Biochemist: The target is the Antitoxin Xre/MbcA/ParS-like toxin-binding domain-containing protein from Paraburkholderia.

Target sequence: MTSHRSIDQTGEHTVDPLSAAIAAVMNGTEWVTAQTVGKRHAPEAANPFEVASRWTQDARIFAIELAGQTSYPAYLFDDTGHPIPEVAEILRVFAGYHPFRIASWFESTCSMLHGRRPREVLASDAAAVVAAAKDHVVGPVHG

Starting minibinder: SSNTPEGRIRRAELLKKRADTLAEMRREHQALEDSGEATPEGIGELAQKYLKKLFAINQALKAV

Predicted structure:
Amino acid sequence: MTSHRSIDQTGEHTVDPLSAAIAAVMNGTEWVTAQTVGKRHAPEAANPFEVASRWTQDARIFAIELAGQTSYPAYLFDDTGHPIPEVAEILRVFAGYHPFRIASWFESTCSMLHGRRPREVLASDAAAVVAAAKDHVVGPVHG
Amino acid sequence: SSNTPEGRIRRAELLKKRADTLAEMRREHQALEDSGEATPEGIGELAQKYLKKLFAINQALKAV
């Protein structure tokens, strides 16, 4: 009686949720290297790795290790190669979350966003994504 | 790429490695649940471990 199921009530193990989440994160967006982040931001910078490292350290973007390289989802950045400002607030809301959980949330359909994924809304309505993140961590339980 | 016998063998090997990797991940996931260690942090670390492996296999498949 101590085992709890976190799977929704419609499927009885027809889809392994973890495998689906990994596939969604891996395939749902472009993942770029620190070098690409730097080159898109400042093509002539002497050290193109520096800016991604600094933004990660400052919690303005997040990364996942892919194929031995630190990689960043492209949806974190605006058309000029800067982090979308609201990402920092989202990362504060998810303080303590493993980066994979954050990426999985960005890739999941969200009822507050009318069935869209947070990554799809971030560029056009970042405030709505912040609100969705806050709602996600509050949950239905107290405390 | 190549439709050579060697390329077909390599692709089959990579697809098997991918399937085996997914099966291994499912066993580790079940073990976390059975031990009560399927916390959000534990799941995240497991997912990161297997995302890294699966991404590398997919890159190798593209090269075949």

Structural biologist: All structures and outcomes here come from computation, not experiment.

Biochemist: Binder Pro40, in helix 2, rests against target Arg101. Which way does affinity move with Pro40Phe?

Structural biologist: Downward, by prediction. No reliable pose emerges, so contacts can't explain the drop.

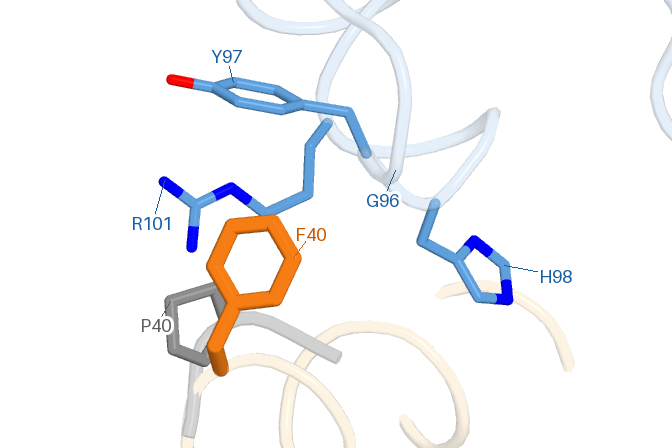
Pro40Phe, with the old side chain gray, the new one orange, and target Gly96, Tyr97, His98 and Arg101 blue. Each close-up shows one of several predicted models, with close polar atoms joined by dashes; some don't hold up in repeat predictions, and the text doesn't count them.

Biochemist: Binder Gln48 hydrogen-bonds to the target's Glu65 backbone and touches its His98. Is Gln48Val a help, a hindrance, or neither?

Structural biologist: A major predicted hindrance. The pose becomes uncertain, plausibly because valine's side chain cannot make that hydrogen bond.

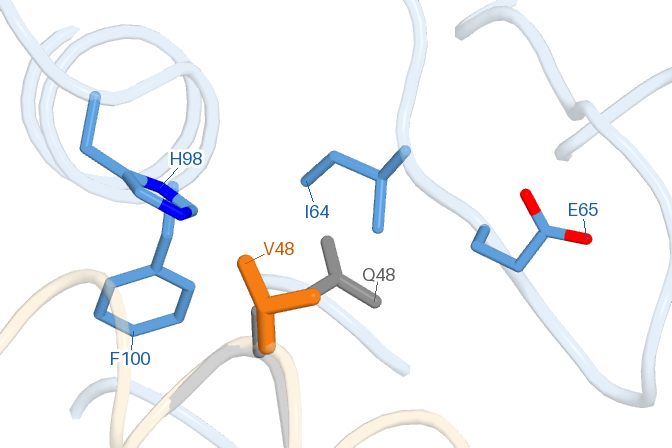
Gln48Val overlaid on the earlier pose, with target Ile64, Glu65, His98 and Phe100.

Biochemist: Would Gln48Phe, replacing that same glutamine, bind more weakly than the running best, or more strongly?

Structural biologist: Far more weakly, the prediction says, again without a dependable pose. Small and large hydrophobic replacements both fail, suggesting the amide matters.

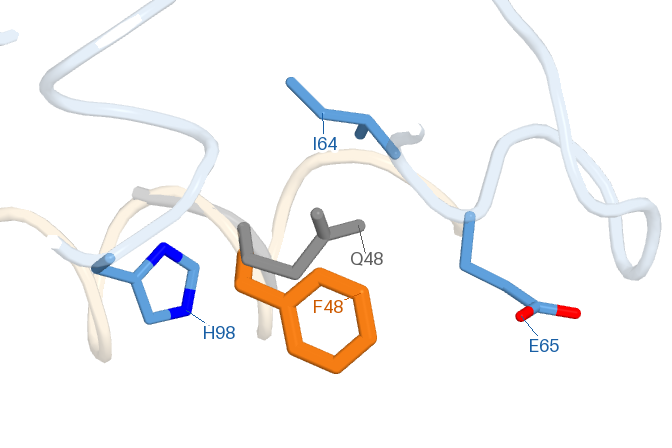
Gln48Phe overlaid on the earlier pose, with target Ile64, Glu65 and His98.

Biochemist: Binder Met25, in helix 1, lies against target Leu18, Ser19 and Ile22. Is Met25His a stronger binder or a weaker one?

Structural biologist: A much weaker one, as modelled, with no clear placement. A polar ring probably suits this greasy helical surface less than flexible methionine.

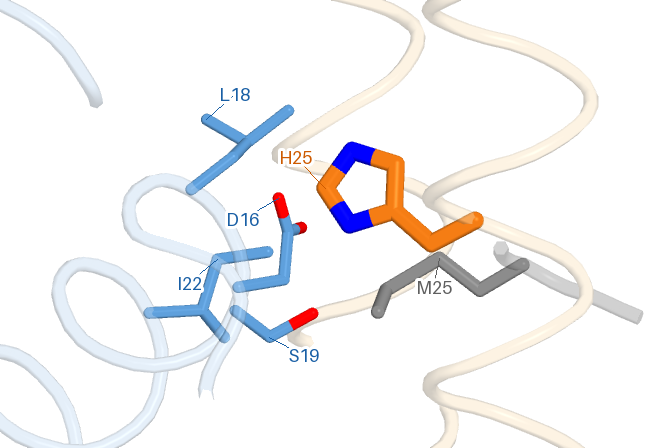
Met25His beside target Asp16, Leu18, Ser19 and Ile22.

Biochemist: Binder Gly44, in helix 2, only grazes target His98 and Phe100. Suppose Gly44Ser were present. Would binding be poorer?

Structural biologist: No, it's predicted to be better, making this the running best. Serine settles against both rings, while binder Glu41 gains contact with target Tyr97 and His98, including a hydrogen bond to the latter's backbone. The small side chain probably fills a gap.

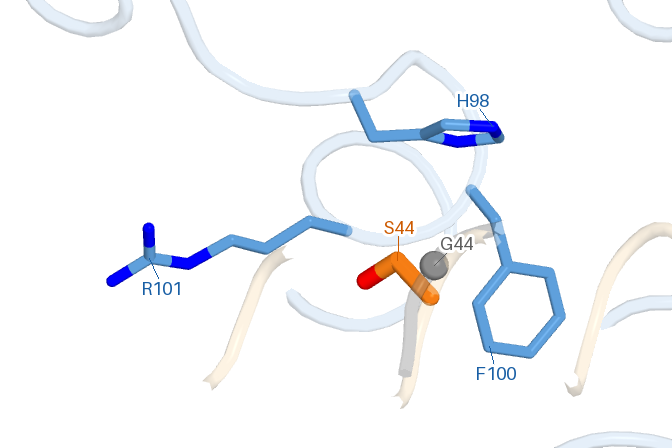
Gly44Ser with target His98, Phe100 and Arg101.

Biochemist: Binder Leu46 leans on target Leu18. Rate Leu46Trp as positive, negative, or null for affinity.

Structural biologist: Strongly negative, as computed. There's no trustworthy pose, but tryptophan may be too bulky here.

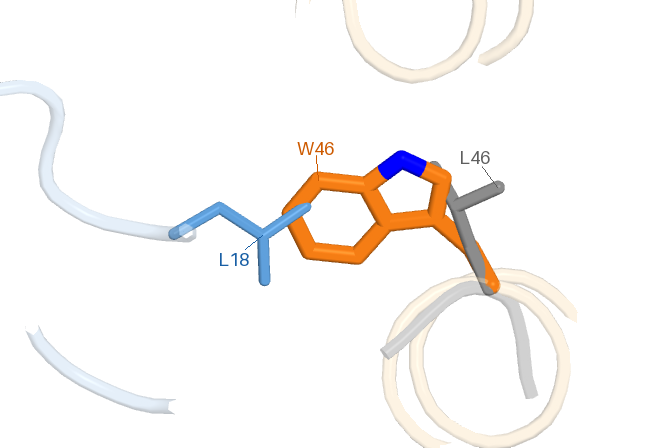
Leu46Trp overlaid on the earlier pose, with target Leu18.

Biochemist: Next door, binder Ala47 nestles against target Ile22 and Phe100. Where does affinity go with Ala47Met?

Structural biologist: Sharply downward, in the prediction. Methionine adds target Leu18 and Ala21 to those contacts, but binder Leu46 loses target Leu18. Binder Gln48 also trades its bond to the target's Glu65 backbone for one to His98. The extra bulk seems to displace valuable interactions.

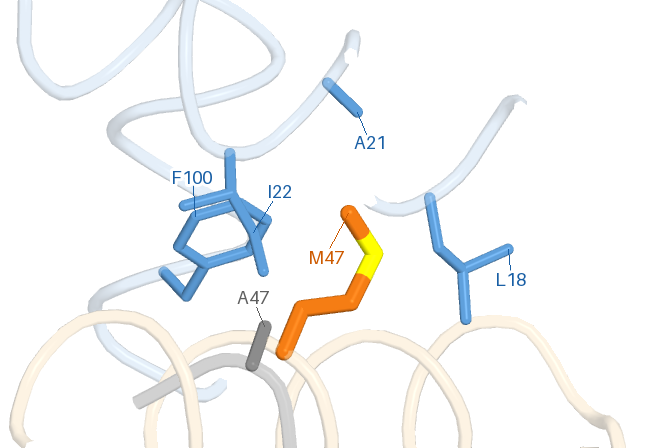
Ala47Met among target Leu18, Ala21, Ile22 and Phe100.

Biochemist: Back to binder Leu46 and its contact with target Leu18. What's your verdict on Leu46Gly: help, hindrance, or neither?

Structural biologist: A large computed hindrance, leaving the pose unresolved. Glycine removes the side chain and tends to loosen helices. With tryptophan also failing, a medium hydrophobic residue looks most suitable.

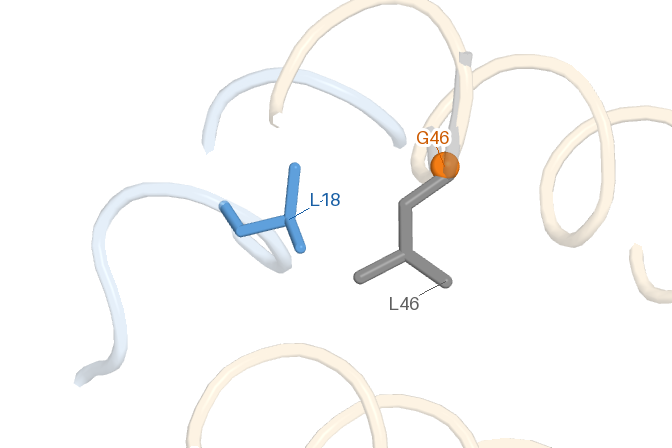
Leu46Gly beside target Leu18.

Biochemist: Binder Asn58, late in helix 2, just brushes target Met26. Would Asn58Gln bind more weakly than the running best, or more strongly?

Structural biologist: More strongly, by prediction, so it's kept alongside Gly44Ser. Glutamine lies against target Met26 and hydrogen-bonds to target Asn27. Its extra methylene probably brings the amide within reach.

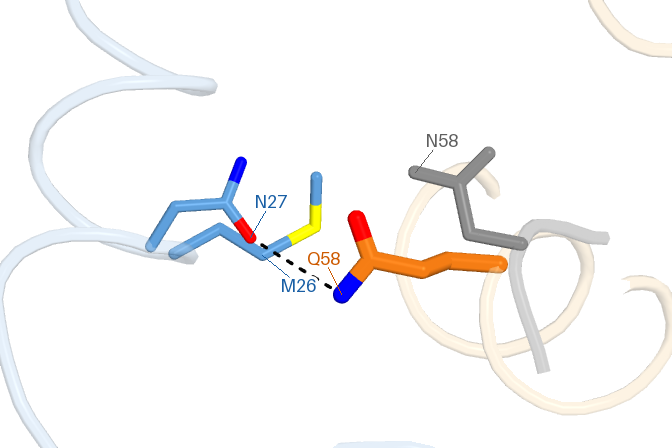
Asn58Gln with target Met26 and Asn27.

Biochemist: Binder Arg26, in helix 1, contacts target Asp16. Which better describes Arg26Val, stronger or weaker?

Structural biologist: Neither; modelled binding is about equal, and arginine stays. Valine still touches that aspartate, so the positive charge appears dispensable.

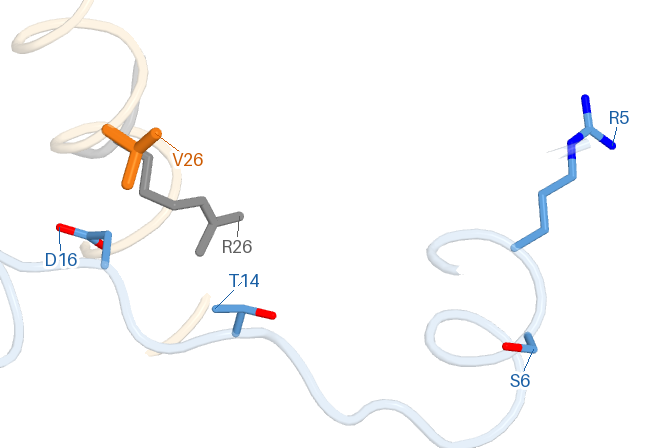
Arg26Val with target Arg5, Ser6, Thr14 and Asp16.

Biochemist: Binder Leu51, midway along helix 2, sits among target Ile22, Met26, Ile64, Leu66 and Phe100. Would Leu51Trp make a poorer binder?

Structural biologist: Yes, a far poorer one is expected. Tryptophan reaches target Val25 and Trp31 but gives up Ile22 and Leu66, and binder Phe55 loses target Ala67. This hydrophobic pocket apparently fits leucine better than a broad ring.

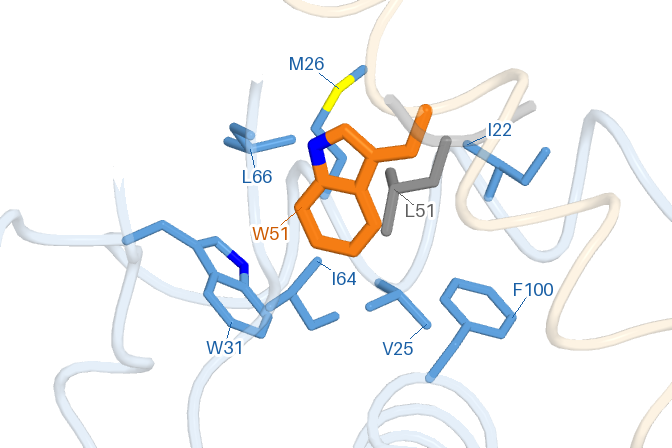
Leu51Trp among target Ile22, Val25, Met26, Trp31, Ile64, Leu66 and Phe100.

Biochemist: A turn along, binder Phe55 covers target Met26, Leu66 and Ala67. Is Phe55Met positive, negative, or null?

Structural biologist: Negative, as predicted. Methionine keeps the first two contacts but loses target Ala67, and probably covers the patch less fully than the ring.

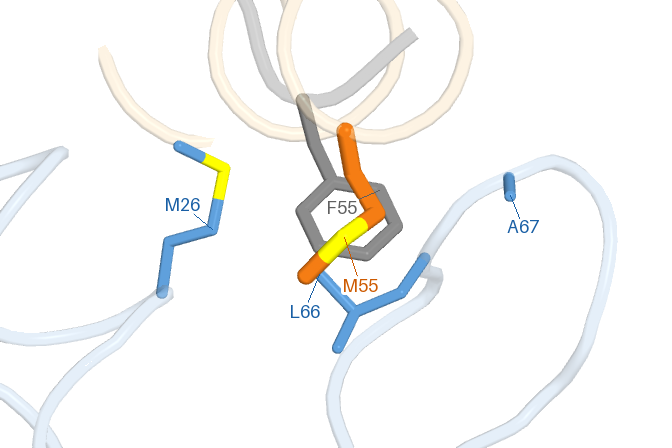
Phe55Met with target Met26, Leu66 and Ala67.

Biochemist: This round revisits binder Pro40, against target Arg101. Which direction does affinity take with Pro40Arg?

Structural biologist: Predicted affinity stays about level, and proline remains. The new arginine keeps the contact despite bringing two positive charges close. Why it's tolerated when phenylalanine isn't remains unclear.

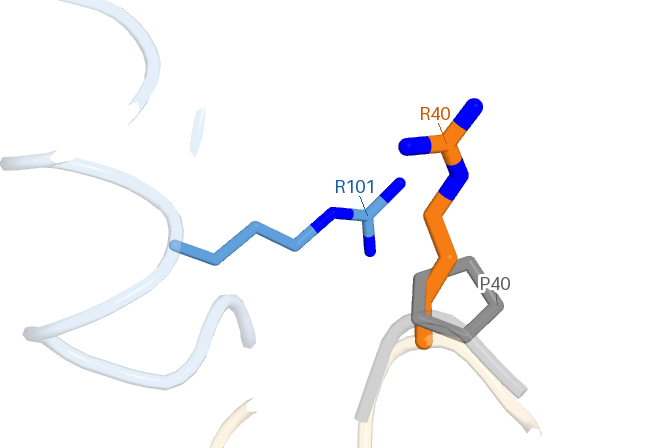
Pro40Arg beside target Arg101.

Biochemist: Binder Tyr50 scarcely reaches target Ile22. Does Tyr50Phe help, hinder, or neither?

Structural biologist: Neither, really, in the prediction, so tyrosine stays. The contact remains marginal, and binder Leu51 loses target Ile64. The hydroxyl seems to contribute little.

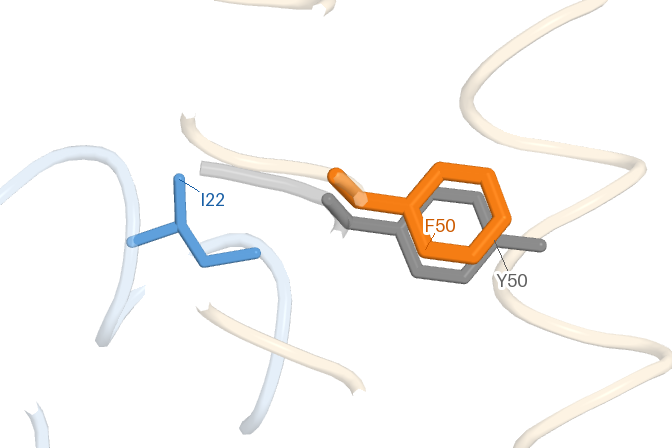
Tyr50Phe beside target Ile22.

Biochemist: Take binder Phe55 again, on target Met26, Leu66 and Ala67. Would Phe55Asp be weaker than the running best, or stronger?

Structural biologist: Much weaker, as computed. Aspartate merely skims target Glu65. Binder Leu51 and Gln58 both lose target Met26, and the bond to target Asn27 disappears. A short, charged side chain probably suits this oily patch poorly and unsettles its neighbours.

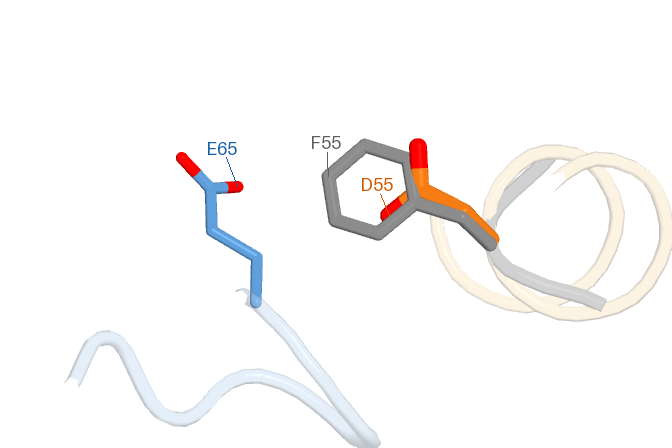
Phe55Asp near target Glu65, with the old binder overlaid on the new pose.

Biochemist: Binder Lys52 makes only glancing contact with target Glu65, Ala67 and Gly68. Does Lys52Ser give a stronger binder or a weaker one?

Structural biologist: A stronger one, by prediction, and the change joins the running best. Serine touches and hydrogen-bonds to target Glu65, and both its side chain and backbone bond to target Ala67's backbone. Binder Glu41 loses a salt bridge to target Arg101, and binder Phe55 loses target Ala67. The short hydroxyl side chain probably compensates by letting the helix approach the target's strand and loop.

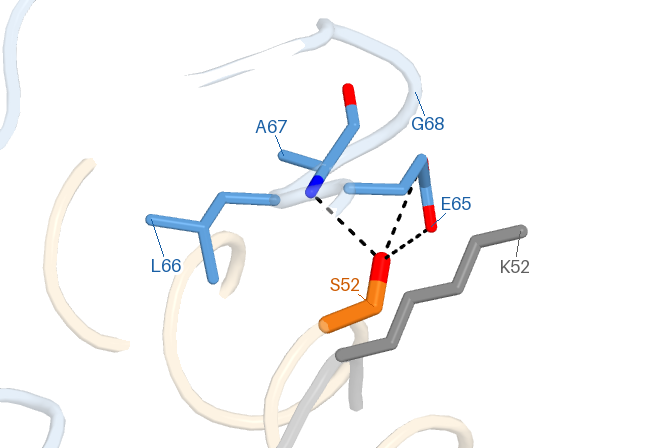
Lys52Ser with target Glu65, Leu66, Ala67 and Gly68.

Biochemist: Binder Phe55 now rests on target Met26 and Leu66. Suppose it became Phe55Leu. Would binding suffer?

Structural biologist: Yes, severely, as modelled. Leucine keeps both contacts, but binder Ser52 loses target Glu65 and the backbone-to-backbone bond with target Ala67, although binder Glu41 regains its salt bridge. The ring may help position the serine.

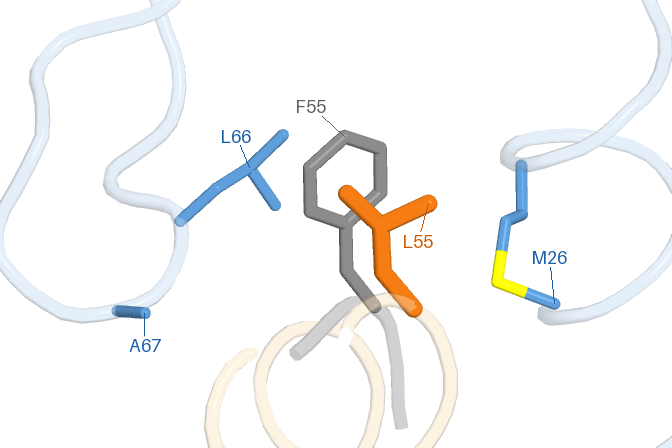
Phe55Leu with target Met26, Leu66 and Ala67.

Biochemist: With Ser52 in the binder and the same ring contacts at stake, rate Phe55Asp: positive, negative, or null?

Structural biologist: Negative, by prediction. Aspartate touches target Met26 and Leu66 this time, but binder Leu51 loses target Met26 and binder Ser52 loses target Glu65. Charge against hydrophobic side chains is probably costly even when contact survives.

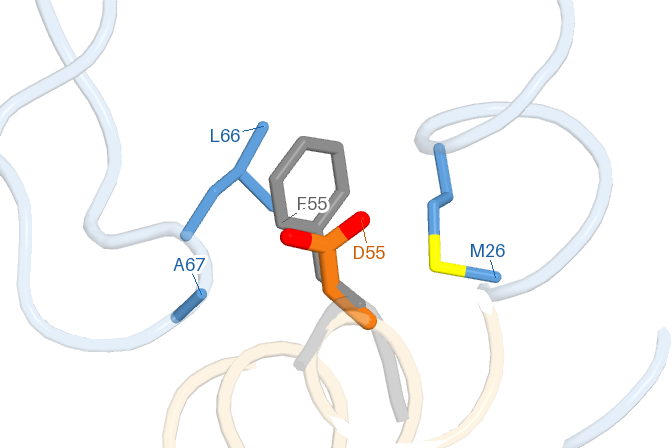
Phe55Asp with target Met26, Leu66 and Ala67.

Biochemist: Which design comes out best overall?

Structural biologist: Gly44Ser/Lys52Ser/Asn58Gln, predicted to bind far better than the start, with a confidently modelled interface.

Its sequence: SSNTPEGRIRRAELLKKRADTLAEMRREHQALEDSGEATPEGISELAQKYLSKLFAIQQALKAV

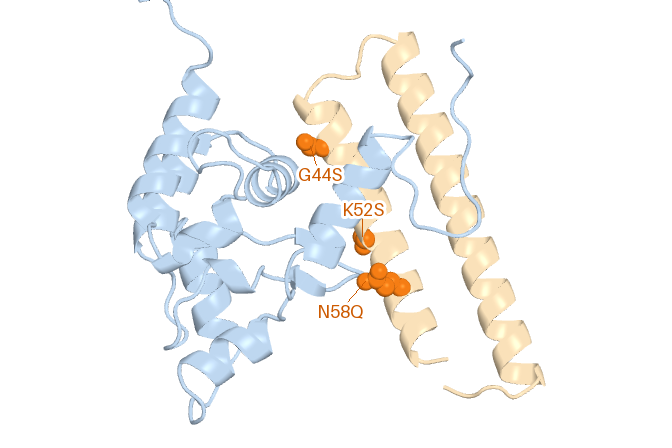
The final complex, target pale blue and binder pale orange, with the Gly44Ser/Lys52Ser/Asn58Gln side chains as orange spheres.

Biochemist: So what does this target want from a binder?

Structural biologist: The predictions favor a closely fitted hydrophobic core. Binder Met25 and Leu46 belong near target Leu18, a small Ala47 against target Ile22 and Phe100, Leu51 in the central pocket, and aromatic Phe55 over target Met26 and Leu66.

Around that, they favor polar binder residues of suitable reach: Ser44 against target His98 and Phe100, Gln48 bonding to target Glu65's backbone, Ser52 to target Glu65 and Ala67, and Gln58 to target Asn27.

Binder positions 26, 40 and 50 allow some variation, though phenylalanine at 40 is disfavored. The predictions also argue against extra bulk at 46, 47 or 51, glycine at 46, histidine at 25, hydrophobic replacements at 48, and trading the ring at 55 for an aliphatic or acidic side chain.